Researcher: The target is a PucR C-terminal helix-turn-helix domain-containing protein from Actinomycetes: MLSMGISTVAKGACELPRAYQEARAALDLVPSGGGVAALPRLSPFDYLALHADDLARQLVDPRVRKLLEEDRRRGDTLAATIRAFVEADLNLRLAADRLRVHHNTAHYRLRRIEERSGRNPRRIADLLELLVALAIRDGAGEGGAGQ

The starting minibinder is: MSEDEELEEFIERWLRKILKDDGPEFNTESLASYEEQIKTAARLARELFKEADSDEYDEYDYTVLAFRFETEDGDEPDYGFVPIRRRRKKKKKR

The predicted pose of the binder on its target:
């Protein structure tokens, strides 16, 4: 199983000893199932997703899992759109600007997500399902246990 | 080549070097099973560097990846570090 921890950005070589300590501390938070943690980005949400057990993985909607697996092979375009949408507080125009795509493209991607997964990203409950599934995918990776 | 792809290749090359030193059967197939973790690490590192660009020092920025390989039998894990360096453009404002 491969686990990785990531430090904050160190400004110059004199900060490297601290960056090594941070990376090791982040790594120590990764459970034995493997995964990736960046200490400055590790929210309670991400921590819980990183520690998702087999039952939590089974509870992910199969259509959402399939959508996200296919998106990964296609460059994570839909995942990036979901993240930008959340970061923009559900403002699709702002999300499109941050993604550097036209508003129509961002709108089309949200429609594709709903068509393929049955989850409407504009509904909070559905968006939570998408976010949990995405966090579980990213935290656990695809080691021998699969995801 | 995008910055994400450069980081992925750098991390993958580093891991191959370490794994070939310690693992008799470990090869490119085994690293394919870690592809998602490598991609995630590369994305996070890139995002962290992007957030740091506003500091505008004219020296290098660094981030460090620590990694751990665990065996199924619970032997002591193998550990390593991959320091990633990015040159900043000279951009003093202060």
């Amino acid at each position: 199983m491969l686990s990785m921890g990531i430090s904050t950005v160190a400004k110059g070589a004199c900060e490297l000893p601290r960056a090594y300590q941070e990376a090791r501390a982040a790594l120590d938070l990764v459970p034995s199932g493997g995964g990736v943690a960046a200490l400055p980005r590790l929210s309670p949400f991400d921590y819980l997703a990183l520690h998702a057990d087999d039952l939590a993985r089974q509870l992910v909607d199969p259509r959402v899992r399939k959508l996200l697996e296919e998106d990964r092979r296609r460059g994570d375009t839909l995942a990036a759109t979901i993240r930008a949408f959340v970061e923009a507080d559900l403002n699709l125009r702002l999300a499109a600007d941050r993604l550097r795509v036209h508003h129509n493209t961002a709108h089309y991607r949200l429609r594709r997500i709903e068509e393929r997964s049955g989850r409407n990203p504009r509904r909070i409950a559905d968006l939570l399902e998408l976010l949990v599934a995405l966090a579980i995918r990213d935290g656990a990776g695809e080691g021998g246990a699969g995801q | 080549m995008s910055e994400d792809e450069e980081l992925e290749e750098f991390i993958e090359r580093w891991l191959r070097k370490i794994l070939k030193d310690d693992g008799p059967e470990f090869n490119t197939e085994s690293l394919a099973s870690y592809e998602e973790q490598i991609k995630t690490a590369a994305r996070l590192a890139r995002e962290l560097f992007k957030e740091a660009d506003s500091d505008e020092y004219d020296e290098y920025d660094y981030t460090v990846l620590a990694f751990r390989f665990e065996t199924e039998d619970g032997d002591e894990p193998d550990y390593g570090f991959v320091p990633i360096r990015r040159r900043r453009k000279k951009k003093k404002k202060r």

Where do they meet?

Modeller: The binder's first strand pairs with the target along M1 to A10, and its side chains reach the target helix carrying Y20, A23 and L27. The binder's second helix covers target L2, M4 and V36. All structures and binding outcomes here are computed, not measured.

Researcher: The first trial is E36→N, at a second-helix residue with no steady target contact. Is the variant predicted to bind less well than the start?

Modeller: No, about as well. N36 hydrogen-bonds to target R72, to no evident advantage, so we keep the start.

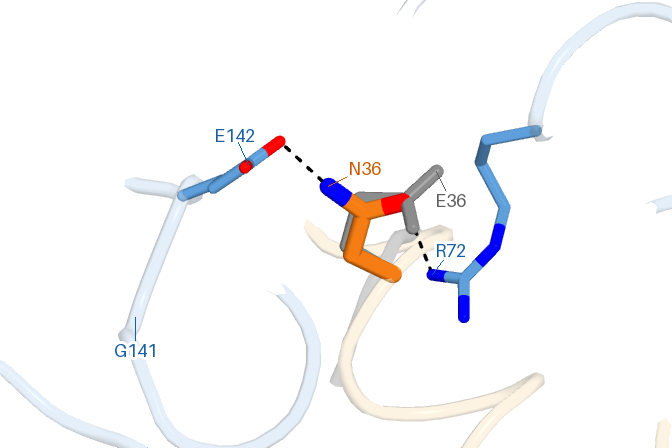
E36→N near target R72, with the old side chain gray, the new one orange and target residues blue. In every panel, a dashed line is a polar contact in that particular model; the text goes by what most predictions agree on, which may be fewer bonds.

Researcher: Strand residue A66 pairs with target G5 and touches A23 and L27, while F69 touches L2. How would A66→G with F69→L change the interaction?

Modeller: It likely wouldn't, and neither is kept. G66 preserves the backbone bond and L69 still meets L2. Alanine's packing is lost, but binder F81 now reaches A23, perhaps compensating.

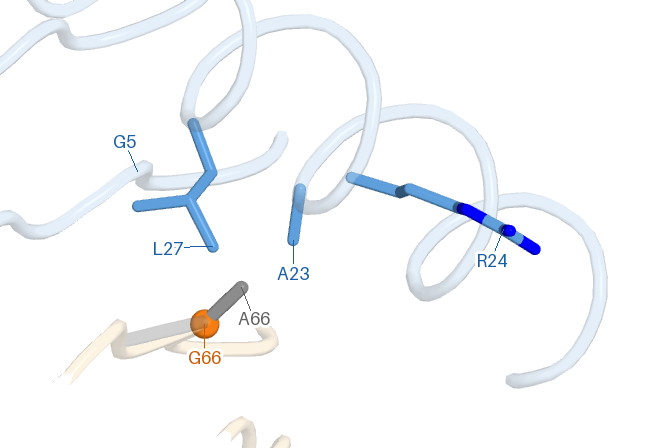
A66→G beside target G5, A23 and L27.

Researcher: First-helix L15 grazes target L2. Strand residue R68 hydrogen-bonds to S3 and the backbones of L27 and V30. Briefly: L15→Q with R68→L, and predicted binding?

Modeller: The pair impairs it and is dropped. No reliable pose emerges. Leucine cannot make arginine's side-chain hydrogen bonds, a plausible cost, but Q15 may also contribute.

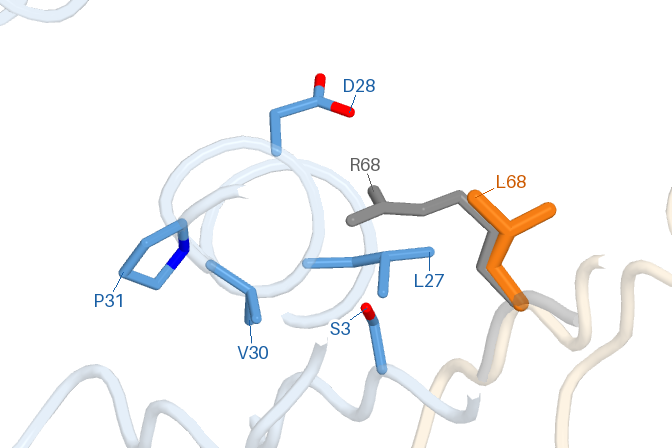
R68→L near target S3, L27 and V30.

Researcher: R43, in the second helix, has no stable target contact. Tell me whether R43→Y leaves modelled binding better or worse.

Modeller: Neither, so R43 stays. Tyrosine finds no lasting partner either, and new contacts elsewhere, with target K11 to A13, bring no clear benefit.

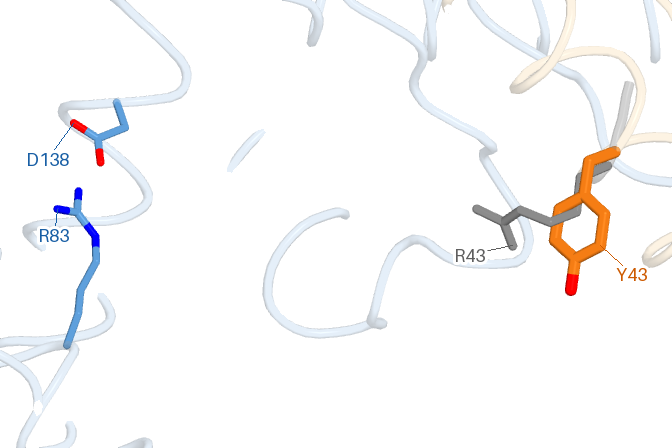
R43→Y with target R83 and D138.

Researcher: Second-helix S33 makes no steady contact, and F69 lies against target L2. How would S33→R with F69→Y change engagement?

Modeller: They strengthen predicted engagement, making this the best design so far. R33 has no regular partner, Y69 only brushes target M1, and binder D58 picks up G12. These contacts don't explain the gain or single out either substitution.

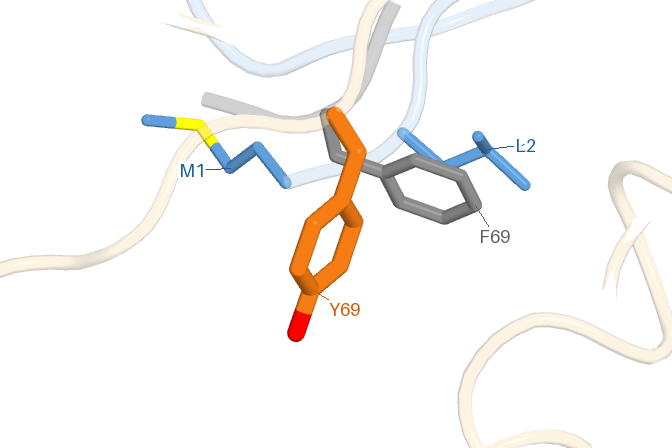
F69→Y beside target M1 and L2.

Researcher: A66 rests against target A23 and L27, and second-strand Y79 against R24 and L27. Would A66→F with Y79→W bind less well than the best design so far?

Modeller: Yes, less well in the prediction, and both are discarded. The binder shifts: F66 pairs with target S7 instead of G5, W79 moves to Y20, and binder Y62 loses its backbone bond to A10. The larger rings may not fit the original strand alignment.

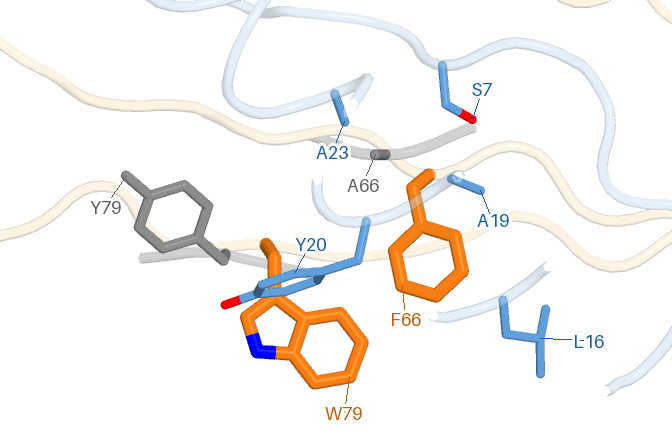
A66→F and Y79→W, with the designs superposed, near target S7, L16, A19 and Y20.

Researcher: In the first strand, T63 hydrogen-bonds to target S7. V64 pairs with S7 and touches A19, Y20 and A23. How would T63→V with V64→A change the interaction?

Modeller: They are predicted to strengthen it, and both carry forward. V63 trades hydrogen bonds for nonpolar contact with target V9. A64 keeps the backbone pairing and still meets A19 and Y20. Greasier packing or an easier fit against the helix could be responsible.

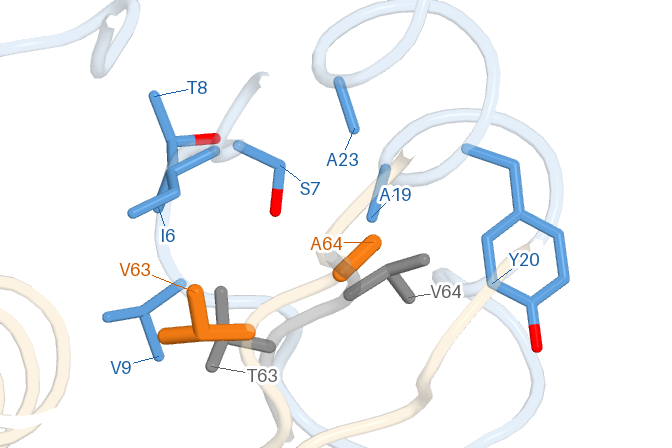
T63→V and V64→A, with the designs superposed, near target S7, V9, A19 and Y20.

Researcher: F67, on that strand, packs against target L2. Briefly: F67→L and binding?

Modeller: It greatly impairs predicted binding, so F67 stays. Leucine touches M4 instead, while binder R68 loses a hydrogen bond to S3 and Y79 loses L27. The ring probably fills space that helps seat its neighbours.

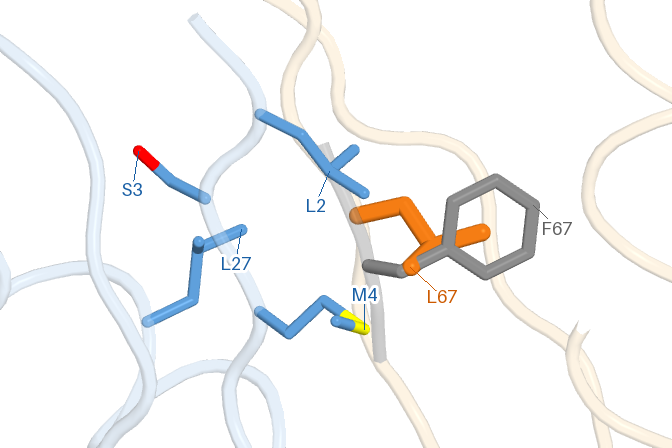
F67→L near target L2, S3 and M4.

Researcher: E70 pairs backbone to backbone with target M1. Tell me whether E70→M leaves binding better or worse.

Modeller: Far worse by prediction, with no dependable pose, so E70 stays. Methionine could make the same backbone bond, so that contact doesn't explain the loss.

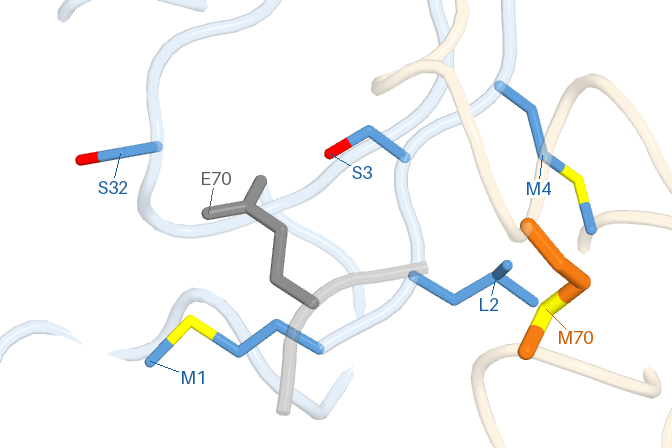
E70→M, overlaid on the earlier pose, near target M1, L2 and S3.

Researcher: In the second helix, E47 forms a salt bridge with target R41, and L48 touches P40. How would E47→A with L48→M change engagement?

Modeller: They weaken modelled engagement and are set aside. M48 keeps P40 and adds T8, but A47 has no steady contact. The missing charge pair is a likely cause, though it isn't isolated.

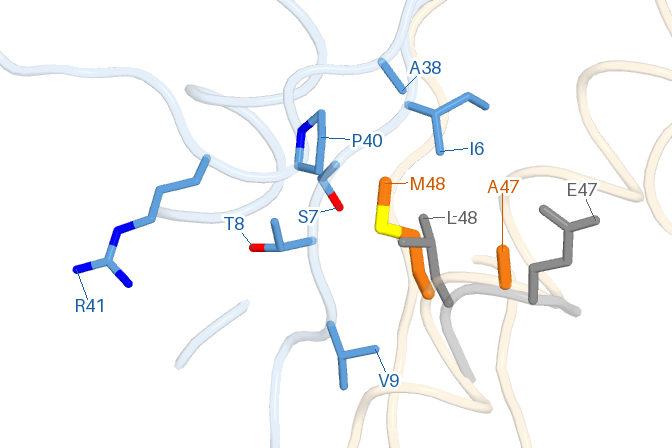
E47→A and L48→M near target T8, P40 and R41.

Researcher: A66 faces target A23 and L27, and Y69 now touches L2. Is A66→K with Y69→F expected to bind less well?

Modeller: Yes, so neither is adopted. F69 still meets L2. K66 keeps its backbone bond but brings positive charge close to target R24, and binder Y79 loses L27. Repulsion and crowding are plausible, though undoing the earlier tyrosine substitution may matter too.

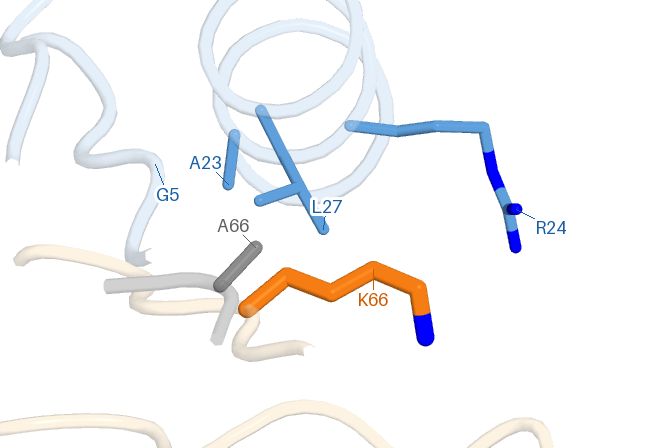
A66→K near target A23, R24 and L27.

Researcher: L15 lightly touches target L2 and M4, and Y79 lies against R24 and L27. How would L15→E with Y79→F change the interaction?

Modeller: They would weaken it greatly, the prediction says, and are dropped. F79 keeps both contacts, while E15 loses its hold. I suspect a charge is unwelcome beside that nonpolar patch, but losing tyrosine's hydroxyl could also count.

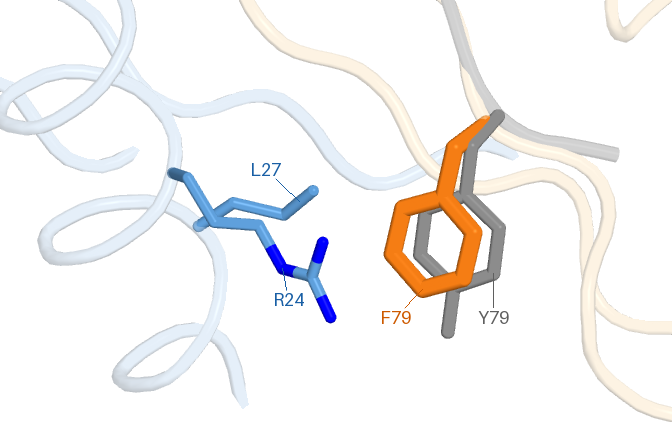
Y79→F beside target R24 and L27.

Researcher: Second-helix Q37 hydrogen-bonds to target L2's backbone and touches M4, V36 and G141. Briefly: Q37→I and predicted binding?

Modeller: It improves it, and this becomes the best design so far. I37 packs against L2, M4, G35 and V36, while binder L15 and F67 settle onto M4. Completing this hydrophobic cluster seems worth more than the hydrogen bond.

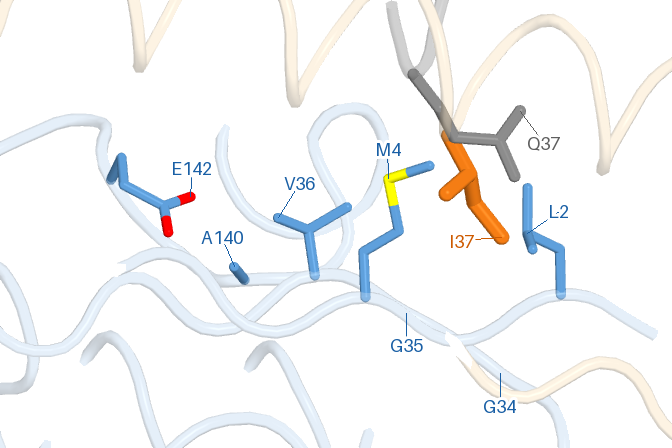
Q37→I among target L2, M4, G35 and V36.

Researcher: E36 now forms a salt bridge with target R72, and E70 still pairs with M1. Tell me whether E36→R with E70→V leaves binding better or worse.

Modeller: Neither; predicted binding looks about equal, and we keep both glutamates. R36 loses the bridge, which appears dispensable. V70 preserves the backbone bond, so glutamate seems inessential there despite methionine's result.

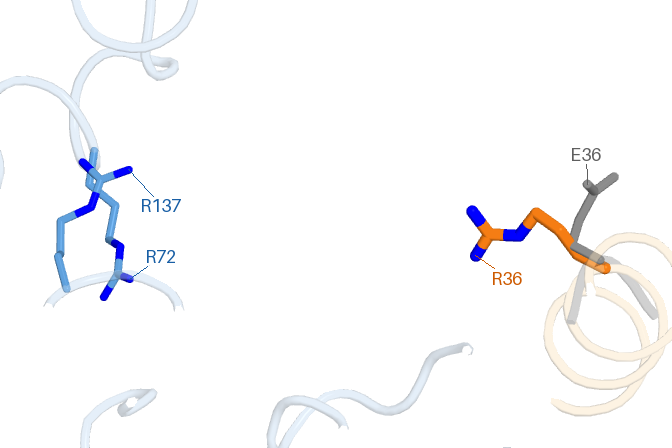
E36→R near target R72 and R137.

Researcher: I37 sits among target L2, M4, G35 and V36, and strand residue L65 touches M4 and I6. How would I37→G with L65→E change engagement?

Modeller: They sharply weaken predicted engagement, leaving no trustworthy pose, and are discarded. Glycine removes a packing side chain and glutamate puts charge against nonpolar residues. Either could disrupt the cluster.

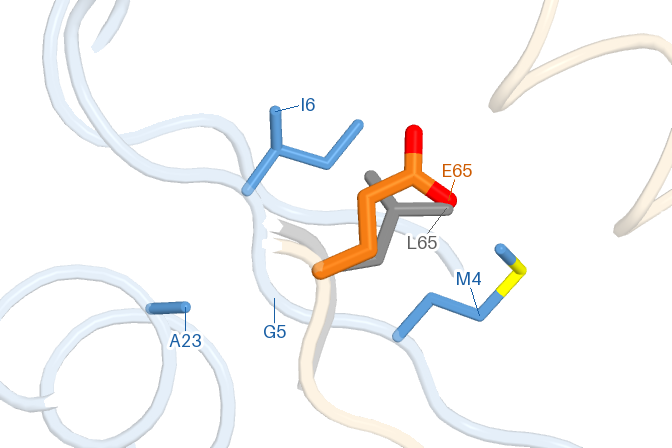
L65→E near target M4, G5 and I6.

Researcher: Which design is best overall?

Modeller: The one carrying S33→R, Q37→I, T63→V, V64→A and F69→Y, predicted to bind far better than the start: MSEDEELEEFIERWLRKILKDDGPEFNTESLARYEEIIKTAARLARELFKEADSDEYDEYDYVALAFRYETEDGDEPDYGFVPIRRRRKKKKKR

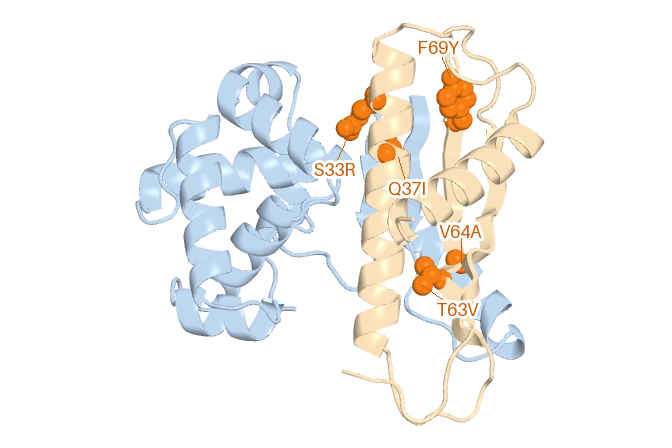
The final complex, with the target pale blue, the binder pale orange and side chains that differ from the start as orange spheres.

Researcher: What does this target want from a binder?

Modeller: The predictions favor a strand, binder 60 to 70, paired with the target's backbone from G12 to M1. Hydrophobic side chains should cover target L2, M4, I6 and V36: binder L15, I37, L65 and F67, with the clearest evidence for isoleucine at 37 and phenylalanine at 67. Binder V63 suits target V9, and small residues at 64 and 66 suit the target helix, with Y79 and F81 alongside.

On evidence from paired substitutions, the predictions also favor keeping binder R68 for its hydrogen bonds, E47 opposite target R41, and R33 together with Y69. Positions 36 and 43 look tolerant. They argue against leucine at 67 and methionine at 70 and, less certainly, against bulk or positive charge at 66 and polar or charged residues in the hydrophobic cluster.